# Fitting a helical minibinder to TsaE

A tyrosine on a β-strand sits in the middle of this site on TsaE, a tRNA threonylcarbamoyladenosine biosynthesis protein from Bacillota. Facing it is an 84-residue minibinder. All structures here are models, and every effect on binding comes from calculation rather than experiment.

Target sequence: MALVWRTRSAGETEEFGRLLATVLLPGDVLCLHGDLGAGKTVLARGIARGLGITGPVTSPTFTLINEYSGRLPLYHMDVYRLDGPGDMADLGYEEYFYGDGVTLVEWAGRIEEVLPSERLDIYLKGFPGEPELREILLIPRGKRYEELVKELSALARAGY

Starting binder: SVQEYISMLEALGSSVEFSTPLYEYQAEQIEREAEETGDYEGAKAEAEALKAAFEAKMAGLFERMGEVSELLAEQEKKEGLEPQ

Computed backbone of the complex, before any changes:
């Protein structure tokens, strides 16, 4: 089952990321989709905080991959500057996608062809005239992520 | 204003991007449930209804995008922002 969730501020988006982090397991791949300013980096910061990462968390647009150490390793990728999936070969991306940490990919649509078939796709959008309102859509791809979304939905309903 | 129309086009585009993966996921779930239960006739009816609703939504979004694009172009001429 897909999850649709609304947040009313950047703080709520960050808190949703913290909640999402509580259900993450080694090897999870999360793909963030949405226009500039939709909240992708805010959500990423929430996830990092939920993993116990306390330093600055910024989009790795120029570094391509930032690595953090928390409850799980966090590999934060931004592929916006790549020309497509062909450029991914030089990154050693397979060690991240199929490794022991959580991989978080911003602008994932640019590398669709090399993404794991099993993953969590997360779509964020804003609303005109509602500068802080966001809608977050989680599409689970594969059994692991269906279980993840089910667990997250239960926690979100419980007000955690 | 020009900025209001640009914001409207961005919102409409976001609605397309949001709606498409949701439709695809829902269609896949209908097919998966049919394989698990053997109810292919019920699944066919449900998939047809879902597709019709999705196609109607897409048609409405694209029609509105066209209308707003024309309004944007007219407003740009009025504000002296042409050519771009």
């Amino acid at each position: 089952m897909a999850l649709v969730w609304r947040t009313r501020s950047a703080g709520e988006t960050e808190e949703f990321g913290r909640l999402l982090a509580t259900v993450l397991l080694p090897g999870d791949v999360l793909c963030l989709h949405g226009d500039l300013g939709a909240g992708k980096t805010v959500l990423a910061r929430g996830i990092a905080r939920g993993l116990g990462i306390t330093g600055p968390v910024t989009s790795p647009t120029f570094t391509l991959i930032n690595e953090y150490s928390g409850r799980l390793p966090l590999y934060h990728m931004d592929v916006y500057r790549l020309d497509g999936p062909g450029d991914m070969a030089d990154l050693g991306y397979e060690e991240y996608f199929y490794g022991d940490g959580v991989t978080l990919v911003e602008w994932a649509g640019r590398i669709e062809e090399v993404l794991p078939s099993e993953r969590l796709d997360i779509y964020l959008k804003g609303f005109p005239g509602e500068p802080e309102l966001r809608e977050i859509l989680l599409i689970p791809r594969g059994k692991r992520y269906e279980e993840l979304v089910k667990e997250l939905s239960a926690l979100a309903r419980a007000g955690y | 204003s020009v900025q209001e129309y640009i914001s409207m086009l961005e919102a409409l585009g976001s609605s397309v991007e949001f709606s498409t993966p949701l439709y695809e996921y829902q269609a896949e779930q209908i097919e998966r449930e049919a394989e698990e239960t053997g109810d292919y006739e019920g699944a066919k009816a449900e998939a047809e209804a879902l597709k019709a609703a999705f196609e109607a939504k897409m048609a409405g979004l694209f029609e509105r995008m066209g209308e707003v694009s024309e309004l944007l172009a007219e407003q740009e001429k009025k504000e002296g922002l042409e050519p771009q």

Each variant is compared with its parent, the best design so far. Substitutions are in the binder, on helix 1 unless stated otherwise.

## E10Y

Problem: Binder E10 only grazes target D35. What does a tyrosine do here?

Solution: Predicted stability is essentially unchanged. Y10 also just brushes D35, so removing the negative charge seems insufficient by itself.

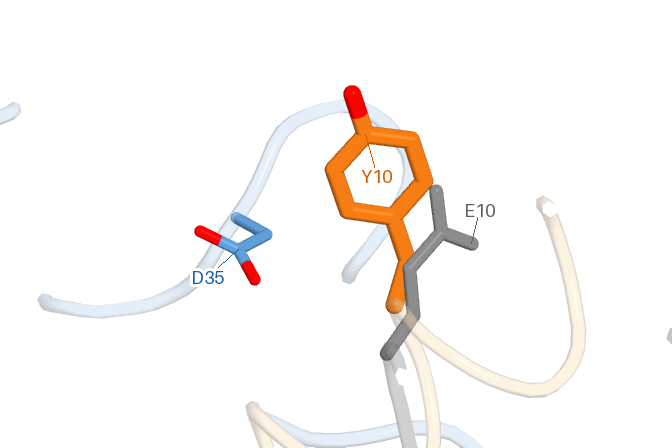
E10Y beside target D35, with the old side chain gray, the new one orange and target residues blue. In every panel, a dashed line is a polar contact in that particular model; the text counts only contacts that most of the models share.

## S7W

Problem: Binder S7 has no lasting contact with the target. What follows from making it tryptophan?

Solution: The substitution is predicted to be neutral. Despite its size, W7 finds no steady partner either.

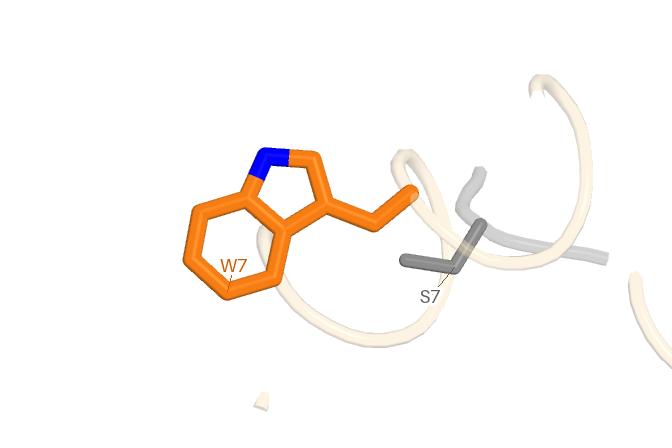
S7W, with no target residue near enough to draw.

## Y25H

Problem: Binder Y25 lies against target M1, A2, I139 and P140 and hydrogen-bonds to the M1 backbone. How does histidine compare?

Solution: Y25H is predicted to destabilize the complex, and no reliable binding pose emerges. A smaller, more polar ring probably covers this nonpolar patch poorly.

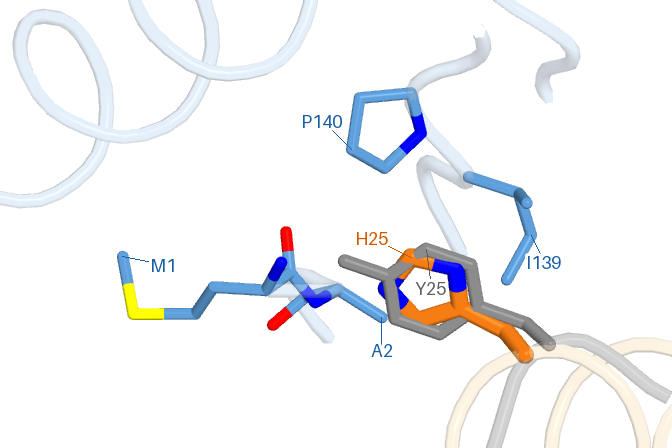
Y25H with target M1, A2, I139 and P140.

## F18H

Problem: Binder F18 nestles among target Y123, K125, E135, I136 and L137. What happens with histidine in its place?

Solution: Destabilization is predicted, and the binder's placement becomes uncertain. The target's strands likely offer a greasy surface, including the carbon stems of K125 and E135, that suits phenylalanine better.

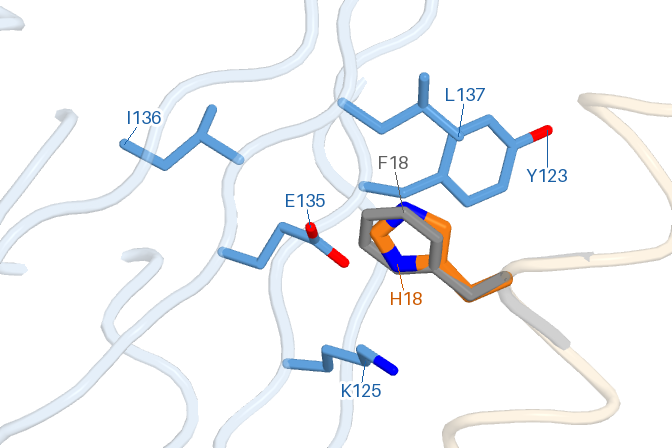
F18H among target Y123, K125, E135, I136 and L137.

## Y25A

Problem: Binder Y25 spans target M1, A2, I139 and P140. What if it shrinks to alanine?

Solution: This is predicted to destabilize the complex, leaving no dependable pose. Together with histidine, alanine suggests that the patch needs a large, mostly nonpolar side chain.

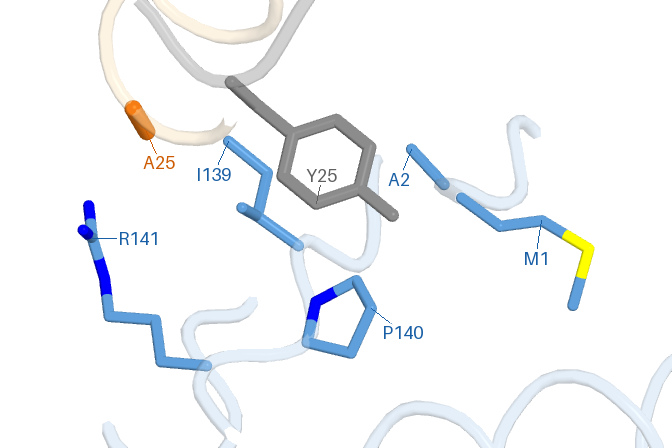
Y25A with target M1, A2, I139, P140 and R141.

## P21A

Problem: Binder P21 rests on target Y123. How does alanine fare?

Solution: P21A is predicted to stabilize the complex greatly, and this variant becomes the parent. A21 still touches Y123, and binder E17 now joins it. Binder S14 gains a hydrogen bond to the target D35 backbone, although binder K57 approaches the like-charged target K125. Proline lacks the amide hydrogen that a helix needs, so alanine probably lets helix 1 settle more evenly against the target.

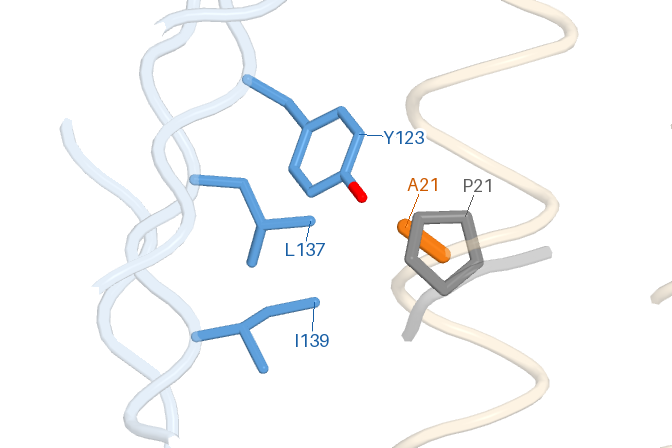
P21A with target Y123, L137 and I139.

## R32E/K57E/R64E

Problem: Binder R32 forms a salt bridge with target E146. On helix 2, K57 is near target K125 and R64 skims target P128. What does reversing all three charges do?

Solution: The complex is predicted to be about as stable as before, so the parent stays. E32 and E57 have no steady partners, and E64 still skims P128. Losing the salt bridge and relieving the repulsion may cancel, or both may matter little.

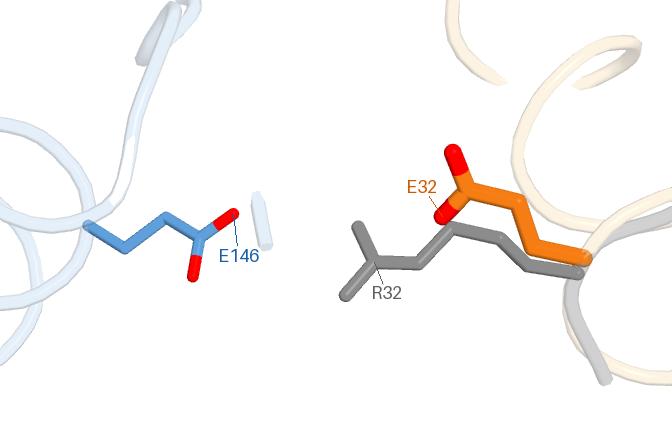
R32E with target E146.

## S14K

Problem: Binder S14 hydrogen-bonds to the backbone and side chain of target D35 and touches target K125. How does lysine behave here?

Solution: A large destabilization is predicted, with no trustworthy pose. Although lysine could pair with D35, it is probably too long for this space and brings positive charge beside K125.

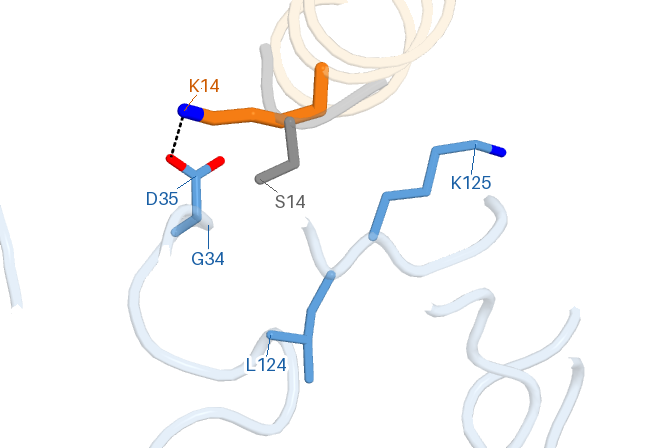
S14K with target G34, D35, L124 and K125.

## E10D/L22K/Y25F

Problem: Binder E10 now leans on target D35, L22 on target L137, and Y25 on the patch around target M1. What do these substitutions do together?

Solution: They are predicted to destabilize the complex. D10 hardly reaches D35, K22 stays on L137, and F25 keeps the packing but loses the hydrogen bond to M1. Binder S14 shifts its packing from target K125 to D35. The lost bond or the charge beside a leucine could be responsible, but no substitution is isolated.

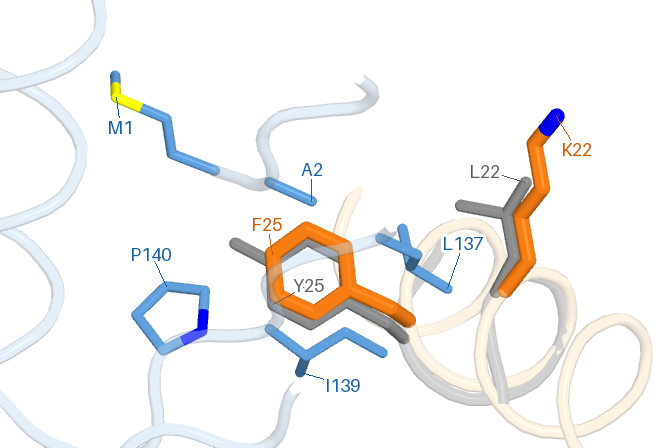
Y25F and L22K with target M1, A2, L137, I139 and P140.

## E10R

Problem: Binder E10 lies against target D35. What is the effect of arginine?

Solution: E10R is predicted to stabilize the complex and is carried forward. R10 packs against target D35 and L36, while binder M8 and A11 gain contacts with target P128 and F127, respectively. Binder K57 no longer sits near target K125. No salt bridge appears, but a long, positive side chain plausibly suits this acidic loop better than glutamate or tyrosine.

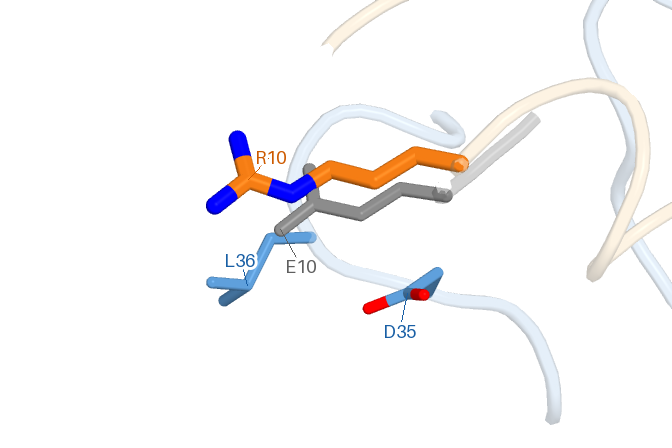
E10R with target D35 and L36.

## P83N

Problem: Binder P83, in the C-terminal loop, makes no steady target contact. What does asparagine change?

Solution: Predicted stability hardly moves, and the parent is retained. N83 also stays clear of the target. Binder K57 drifts back toward target K125 at no evident cost.

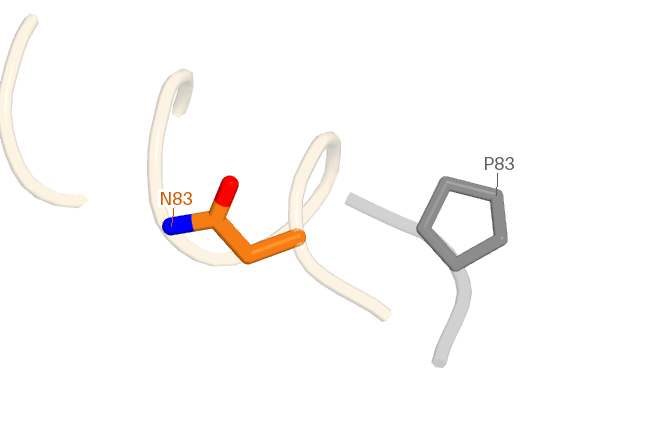
P83N, with the old binder laid onto the new pose and no target residue close enough to draw.

## E31R/K57E/R64Y

Problem: In the parent, binder E31 and the helix 2 residues K57 and R64 all lack steady target contacts. What comes of replacing them?

Solution: The combination is predicted to stabilize the complex, making it the new parent. Y64 packs against target P128, R31 and E57 have no partners, and binder A11 loses target F127. Aromatic rings pack well on proline, and the earlier variant with E57 and E64 brought no gain. Y64 is therefore a plausible contributor, though it is never tested alone.

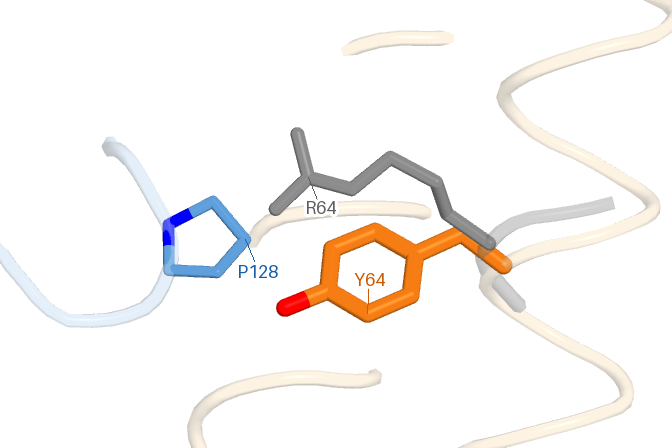
R64Y with target P128.

## E17D/F18I/A21G

Problem: Binder E17, F18 and A21 all touch target Y123, with F18 also reaching K125 and E135 through L137. How do aspartate, isoleucine and glycine compare?

Solution: This variant is predicted to destabilize the complex severely and cannot be placed with confidence. Each side chain is smaller, and glycine and aspartate favor helices less, so packing and helix shape may both suffer. Their separate shares are unknown.

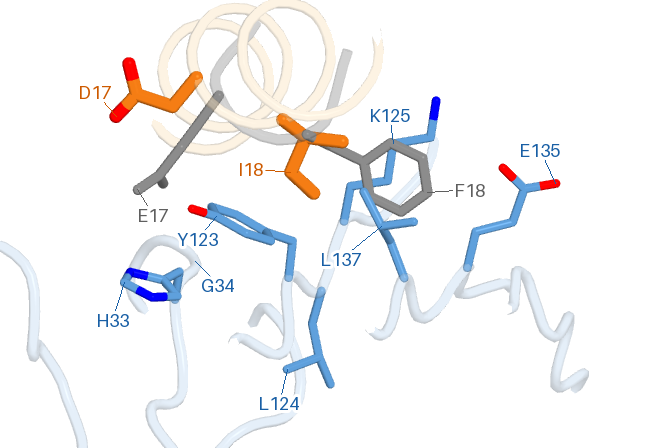
F18I and E17D laid onto the parent's pose, with target residues including Y123, K125, E135 and L137.

## L12Y

Problem: Binder L12 contacts target P128. What difference does tyrosine make?

Solution: Next to none is predicted, so leucine stays. Y12 also contacts P128, and the ring apparently adds little to what leucine provides.

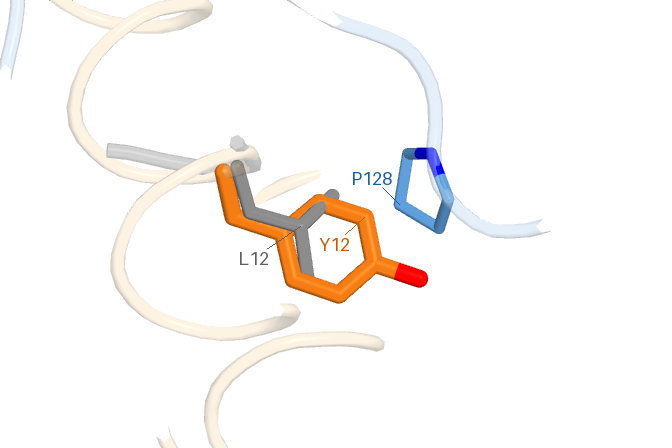
L12Y with target P128.

## S14N

Problem: Binder S14 hydrogen-bonds to the target D35 backbone and touches target K125. What does asparagine do?

Solution: Stability is predicted to stay level, and serine is kept. N14 preserves both interactions and adds packing against target G34 and D35. Unlike lysine, a compact, uncharged polar residue seems to fit.

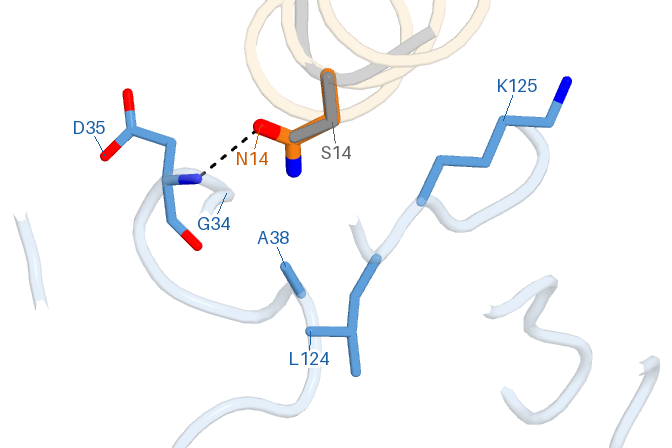
S14N with target G34, D35, A38, L124 and K125.

## The resulting design

The best design carries E10R/P21A/E31R/K57E/R64Y. It is predicted to form a far more stable complex than the starting binder, with a confidently modelled interface.

Final binder: SVQEYISMLRALGSSVEFSTALYEYQAEQIRREAEETGDYEGAKAEAEALKAAFEAEMAGLFEYMGEVSELLAEQEKKEGLEPQ

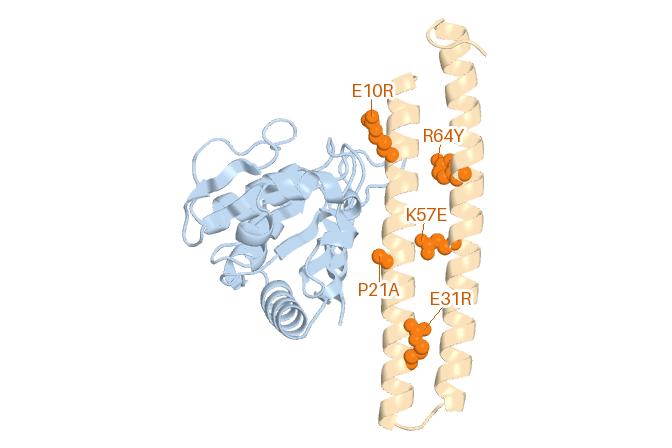
The final complex, with the target pale blue, the binder pale orange and side chains that differ from the start as orange spheres.

## What TsaE wants from a binder

The predictions favor an unbroken helix laid across the target's strands and held by large aromatic side chains: F18 beside target Y123 and L137, and Y25 on target M1, A2, I139 and P140. Between them, alanine suits binder position 21, and L22 covers target L137.

At the target's D35 loop, they favor arginine at binder position 10 and a small, neutral hydrogen-bonding residue at 14. Binder M8, A11, L12 and Y64 surround target P128 with largely nonpolar surface. The salt bridge from binder R32 to target E146 persists, but its value is unresolved.

The models argue against proline at binder position 21, lysine at 14, histidine at 18 or 25, and alanine at 25. The substitutions tried at 7 and 83, away from the target, offer no predicted gain.